Designing a minibinder against a TerB family protein

The target was a TerB family tellurite resistance protein from the Terrabacteria group, or possibly one domain of it.

Target sequence: MVFLNLLSREEKHYFIDLLIEVIAAGGETNETELQIIKFYKNEMGEDAQRYRKSSHSLEKLIEYFAAKPKAVKNLVFMNVVRASLFDEFYSAEEHFVIEQIQEKFGITNKKKTDIMKIVYAERDLRERAKRVIAE

Starting binder sequence: MSEEEEDRIITLVFRLRNLMRWLKDALNYKEREWKEGKIKNLKEFMEVLERPIKEFLLQLGIIIDDFS

Predicted complex (target, then binder):
Amino acid sequence: MVFLNLLSREEKHYFIDLLIEVIAAGGETNETELQIIKFYKNEMGEDAQRYRKSSHSLEKLIEYFAAKPKAVKNLVFMNVVRASLFDEFYSAEEHFVIEQIQEKFGITNKKKTDIMKIVYAERDLRERAKRVIAE
Amino acid sequence: MSEEEEDRIITLVFRLRNLMRWLKDALNYKEREWKEGKIKNLKEFMEVLERPIKEFLLQLGIIIDDFS
């Protein structure tokens, strides 16, 4: 569960912009990454119909969320991390951007660890499901 | 060995392999920067490696905590 319904329409649109920029940091966006972006757009529900890609820089997108309440920053950070670990391959470039986001959001290493444990548990369950299906 | 224990071992190996691949990719990236002239000497190279190494240790700690 990604809890995007807890974001305002504007925050949802900025989040999709941010997600695209984080993924692009790792190079050309592949098909799996496009499906991840599509997934998050679908989680916006009707707000996705009005979404338009902005020209905001990565730095501006990070600064936009850095000014938000703690819960919004944690939610955005968790979903950026979830997206970057979805396909079990993430680049050093994506990791560097995630560290910039962590720093600007003021997210402690303890909070990052708590978030990472949740994201890893979700991925582990998905990988187990794949093994059950393939047997 | 139980089915549950076997599944835990498979998951642990998957996580360790994923983390090791990430570290390899991070080191390859820094090596490329050095070859491109962006990193000038051993001291500077060690300074830029500190961040990936600290992240590796944090991630390894998560694995140890989850499987111990």

All structures and outcomes here were computed predictions, not laboratory measurements.

Phenylalanine in place of the binder's Trp22, with isoleucine in place of Leu42, left predicted potency about the same. On helix 1, either ring at position 22 lay against target Tyr90 and His95, while position 42, on helix 2, made no lasting target contact. The starting sequence remained the working design.

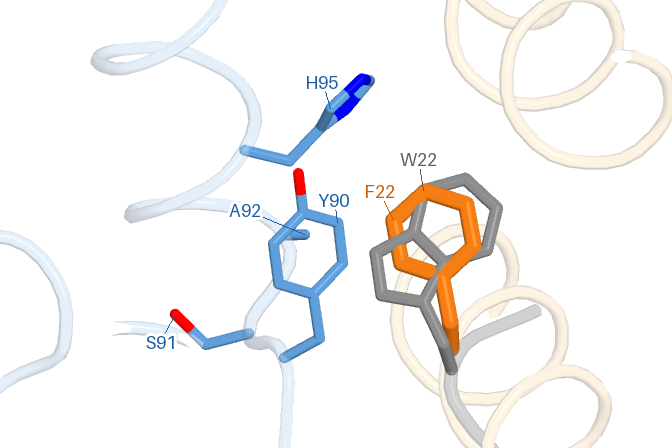
Phenylalanine (orange) in place of Trp22 (gray), with target Tyr90, Ser91, Ala92 and His95 (blue). Only one of the repeated predictions is pictured each time, with dashes for its possible hydrogen bonds; the description keeps to bonds found in a majority of the models.

Threonine in place of Ile10, with alanine in place of Glu55, did not appreciably alter modelled binding. Position 10, on helix 1, still touched target Arg131. On helix 2, alanine stayed against target His95 but gave up glutamate's hydrogen bond to it and the salt bridge to target Lys112. Removing a negative charge beside target Glu99 may have compensated. Neither substitution was kept.

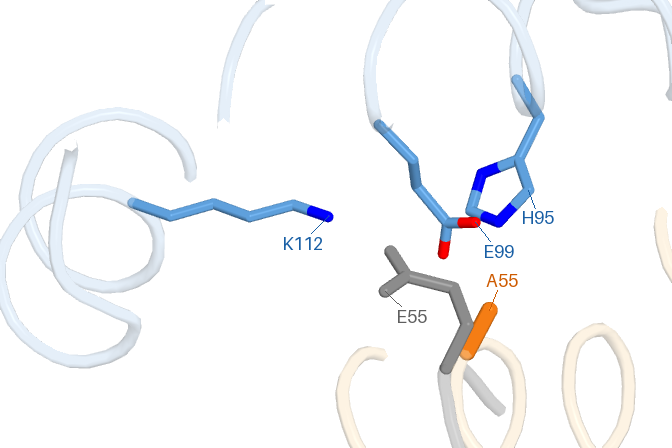
Alanine in place of Glu55, with target His95, Glu99 and Lys112.

With arginine in place of Glu55, predicted engagement of the target waned sharply. The variant could not be placed reliably, so its contacts were unknown. A long, positive side chain plausibly suited the space beside target His95 and Lys112 poorly.

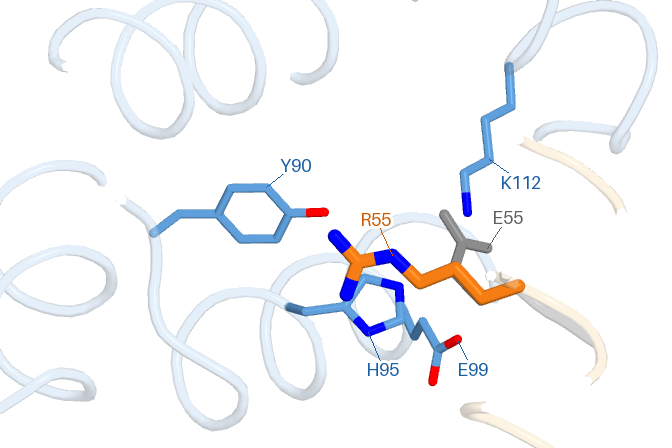
Arginine in place of Glu55, overlaid on the earlier design's pose, with target His95, Glu99 and Lys112.

With leucine in place of Ile62, the computed association was weaker than in the working design. Isoleucine on helix 2 had nestled against target Thr113, Met116 and Tyr120, whereas the variant had no dependable binding arrangement. Since these side chains are isomers, branching probably mattered here.

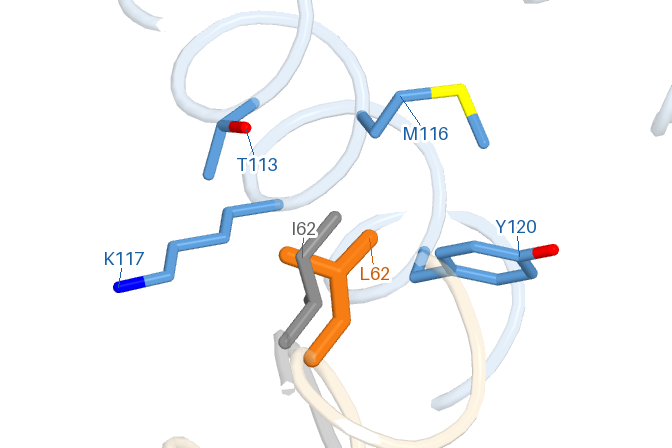
Leucine in place of Ile62, with target Thr113, Met116, Lys117 and Tyr120.

Phenylalanine in place of Trp22, on its own, rendered the binder about equally potent in the prediction. The smaller ring kept target His95 and exchanged target Tyr90 for Phe89 and Ser91, suggesting that this patch accepted either aromatic residue. The working design stayed unchanged.

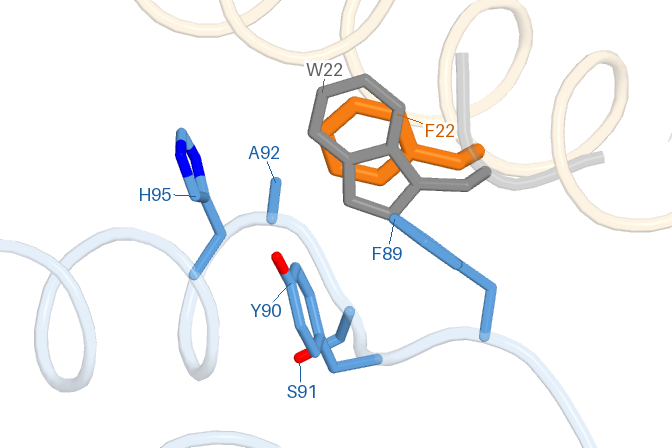
Phenylalanine in place of Trp22, with target Phe89, Tyr90, Ser91 and His95.

Swapped into the working design, tyrosine in place of Glu55 impaired predicted binding. No trustworthy pose showed what replaced glutamate's contacts with target His95 and Lys112. Alanine had been tolerated, albeit alongside another substitution, so added bulk seemed a likelier cause than the missing salt bridge.

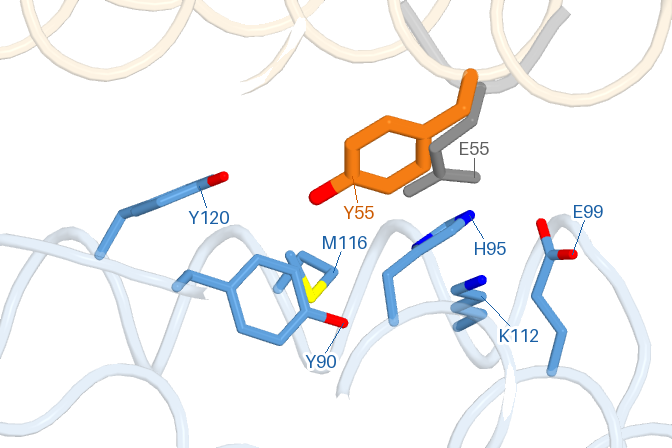
Tyrosine in place of Glu55, with target Tyr90, His95, Glu99 and Lys112.

Modelled engagement waned with valine in place of Trp22. The binder's position became uncertain, but a short, branched side chain presumably could not cover target Tyr90 and His95 as a ring did. Valine is also a relatively poor helix former.

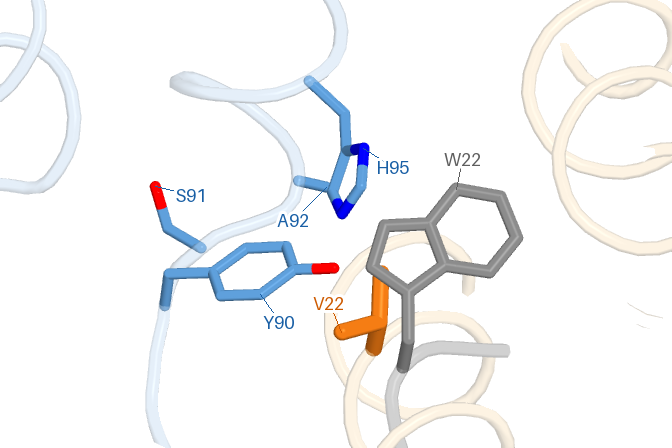
Valine in place of Trp22, with target Tyr90, Ser91, Ala92 and His95.

With serine in place of Asp25 and alanine in place of Pro52, predicted binding was stronger than in the working design. On helix 1, aspartate had grazed target Ala92, and serine grazed both Ser91 and Ala92. Position 52 had no persistent target contact, and binder Arg51 lost its salt bridge to target Glu103, so the contacts offered little explanation. Removing proline may have steadied helix 2, but neither substitution was tested alone. Both were carried forward.

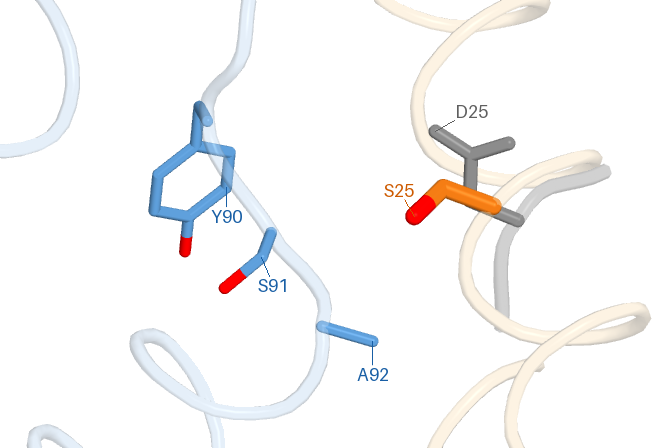
Serine in place of Asp25, with target Tyr90, Ser91 and Ala92.

In this new background, phenylalanine in place of Trp22 left expected potency much the same. The ring retained target Tyr90 and His95 and added Ser91 and Ala92. Binder Ser25 gained a hydrogen bond to the backbone of target Ala92, and binder Val48 replaced binder Lys30 against target Phe96. These rearrangements brought no clear advantage, and the variant was set aside.

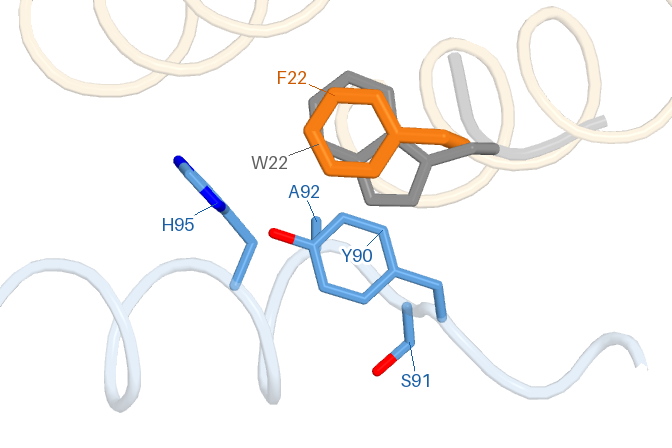
Phenylalanine in place of Trp22, with target Tyr90, Ser91, Ala92 and His95.

Serine in place of Val13, together with phenylalanine in place of Trp22, boosted computed binding. The contacts shifted just as they had with phenylalanine alone, which pointed to Ser13 as the difference, at least alongside Phe22. Yet position 13, on helix 1, had no stable target contact before or after, leaving the gain unexplained. Both substitutions entered the working design.

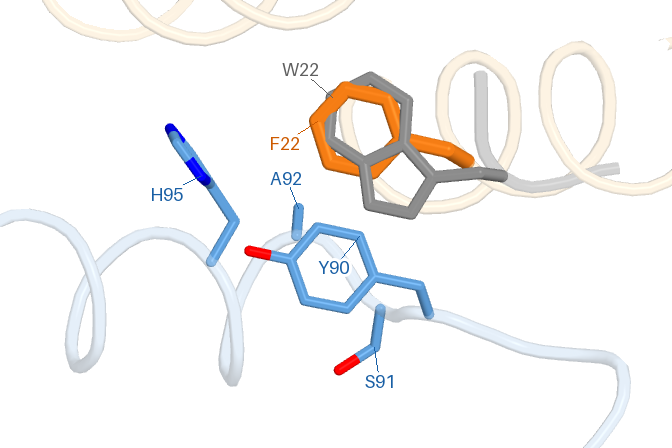
Phenylalanine in place of Trp22, beside target Tyr90, Ser91, Ala92 and His95.

When arginine was put in place of Glu55 in this design, predicted engagement fell steeply. Arginine still touched target His95, reached Phe96 and paired with Glu99, but the salt bridge to target Lys112 disappeared. Binder Arg51 also lost its own bridge to target Glu99, and binder Phe22 and Gln59 lost some packing. The larger side chain apparently competed with Arg51 and disturbed its neighbours, so a new salt bridge was no guarantee of improvement.

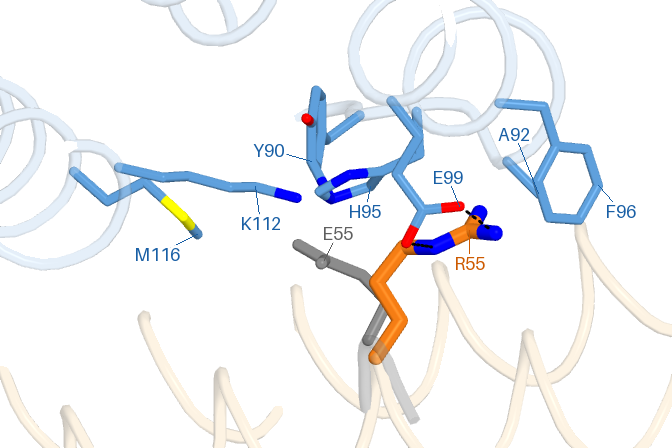
Arginine in place of Glu55, with target His95, Phe96, Glu99 and Lys112.

With alanine in place of Lys30, the modelled association was stronger than in the working design, and the substitution was kept. Neither residue at this helix 1 position consistently touched the target in this background. Alanine's preference for helices may have helped, but the contacts gave no reason.

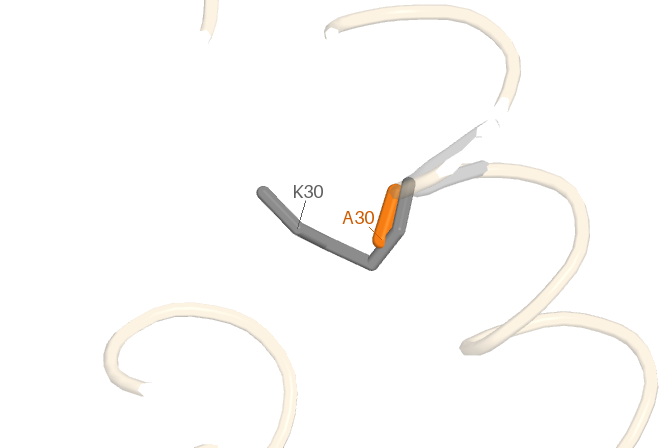
Alanine in place of Lys30, with no target residue near enough to draw.

Lysine in place of Glu50 rendered the binder neither clearly more nor less potent in the prediction. This helix 2 position made no regular target contact with either charge, which probably explained its tolerance. Glutamate was retained.

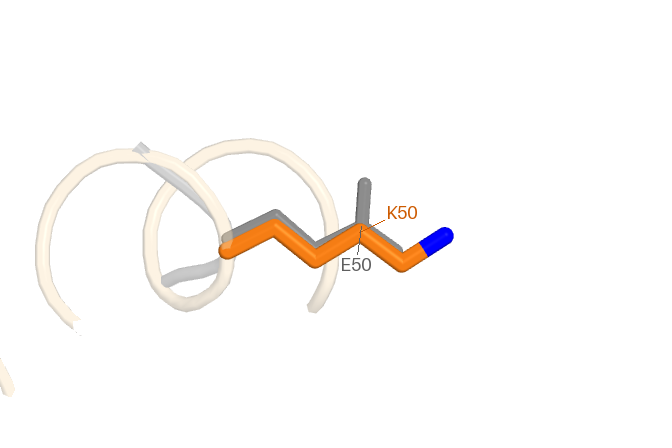
Lysine in place of Glu50, with no target residue close enough to show.

Lysine in place of Arg21, with phenylalanine in place of Leu23, both on helix 1, made little difference to expected binding. Lysine preserved the packing against target Phe89 but lacked arginine's salt bridge to target Glu88, while position 23 stayed out of the interface. The bridge seemed dispensable in this pairing, and neither substitution was adopted.

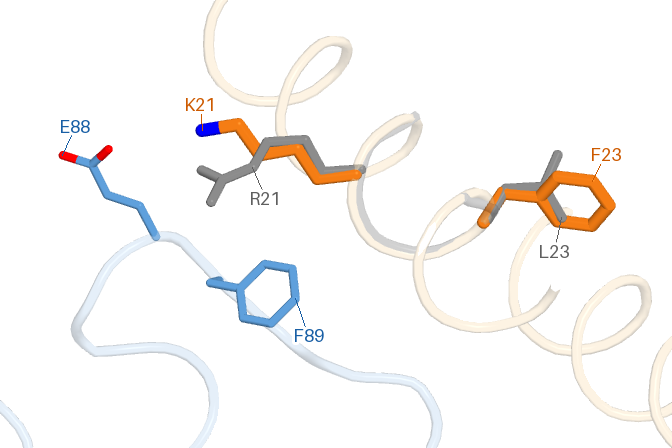
Lysine in place of Arg21 and phenylalanine in place of Leu23, with target Glu88 and Phe89.

Predicted engagement intensified with asparagine in place of Leu57. Neither side chain at this helix 2 position held a target contact, although neighbouring binder Leu58 gained packing against target Lys112. The benefit may therefore have come indirectly, through a small adjustment of the helix. Asn57 joined the working design.

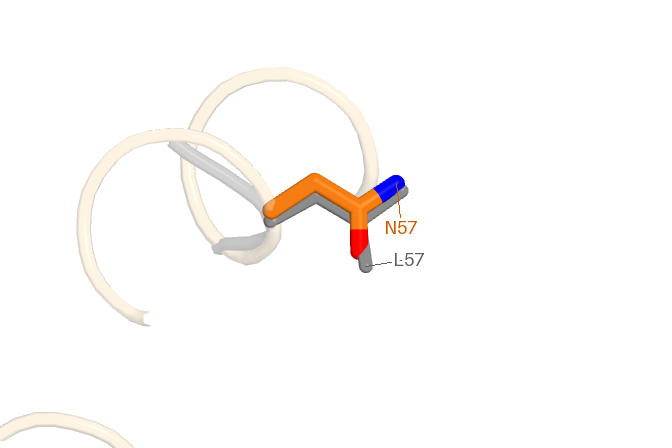
Asparagine in place of Leu57, with no target residue near enough to draw.

With isoleucine in place of Arg15, computed binding was far weaker than in the working design. Arginine on helix 1 had rested against target Tyr120 and formed a salt bridge with Asp124, whereas isoleucine only brushed target Arg123 and Asp124. Salt bridges from binder Arg21 to target Glu88 and from binder Asp65 to target Lys117 also vanished, and binder Asp66 came near the like charge of target Asp124. Arginine's reach and charge appeared to anchor this region, and it was retained.

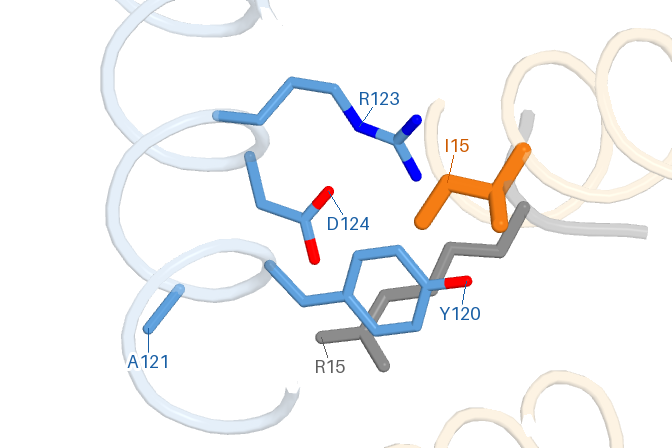
Isoleucine in place of Arg15, with target Tyr120, Ala121, Arg123 and Asp124.

Alanine in place of Met20, with phenylalanine in place of Leu58, left predicted potency roughly unchanged. Position 20, on helix 1, had no sustained target contact. On helix 2, phenylalanine kept leucine's contacts with target Lys112 and Met116 and added Thr113, while binder Asp66 gained a salt bridge to target Lys117. The added contacts brought no evident benefit, and neither substitution was kept.

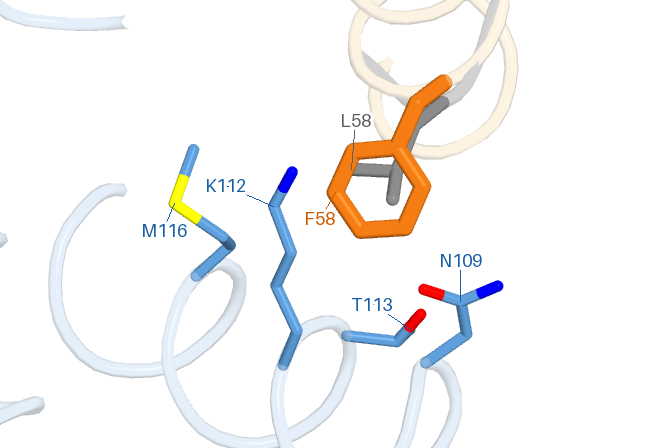
Phenylalanine in place of Leu58, with target Asn109, Lys112, Thr113 and Met116.

The best design overall carried Ser13, Phe22, Ser25, Ala30, Ala52 and Asn57. It was predicted to bind far better than the starting design, with a confidently modelled interface.

Final binder sequence: MSEEEEDRIITLSFRLRNLMRFLKSALNYAEREWKEGKIKNLKEFMEVLERAIKEFNLQLGIIIDDFS

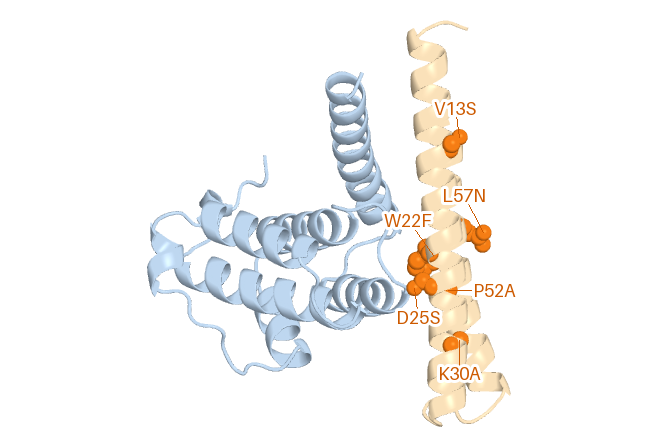
The final complex, with the target pale blue, the binder pale orange and the side chains that differed from the start as orange spheres.

On binder helix 1, the predictions favored a long, positive arginine at position 15 for target Tyr120 and Asp124, and an aromatic ring at 22 beside target His95. On helix 2, they favored isoleucine at 62 against target Thr113, Met116 and Tyr120, and nothing bulkier than glutamate at 55. Either leucine or phenylalanine served at 58. Other binder residues supported the modelled interface but were never varied, including Phe14 against target Glu88, Arg123 and Glu127, Asn18 at the backbone of target Glu88, Arg51 paired with target Glu99, and Asp65 paired with target Lys117.

The predictions disfavored isoleucine at binder position 15, valine at 22, arginine or tyrosine at 55, and leucine at 62. They favored preserving the chemistry of those central contacts while changing residues at the edge of the interface or outside it, with serine at 13, alanine at 30, asparagine at 57, and serine at 25 together with alanine at 52.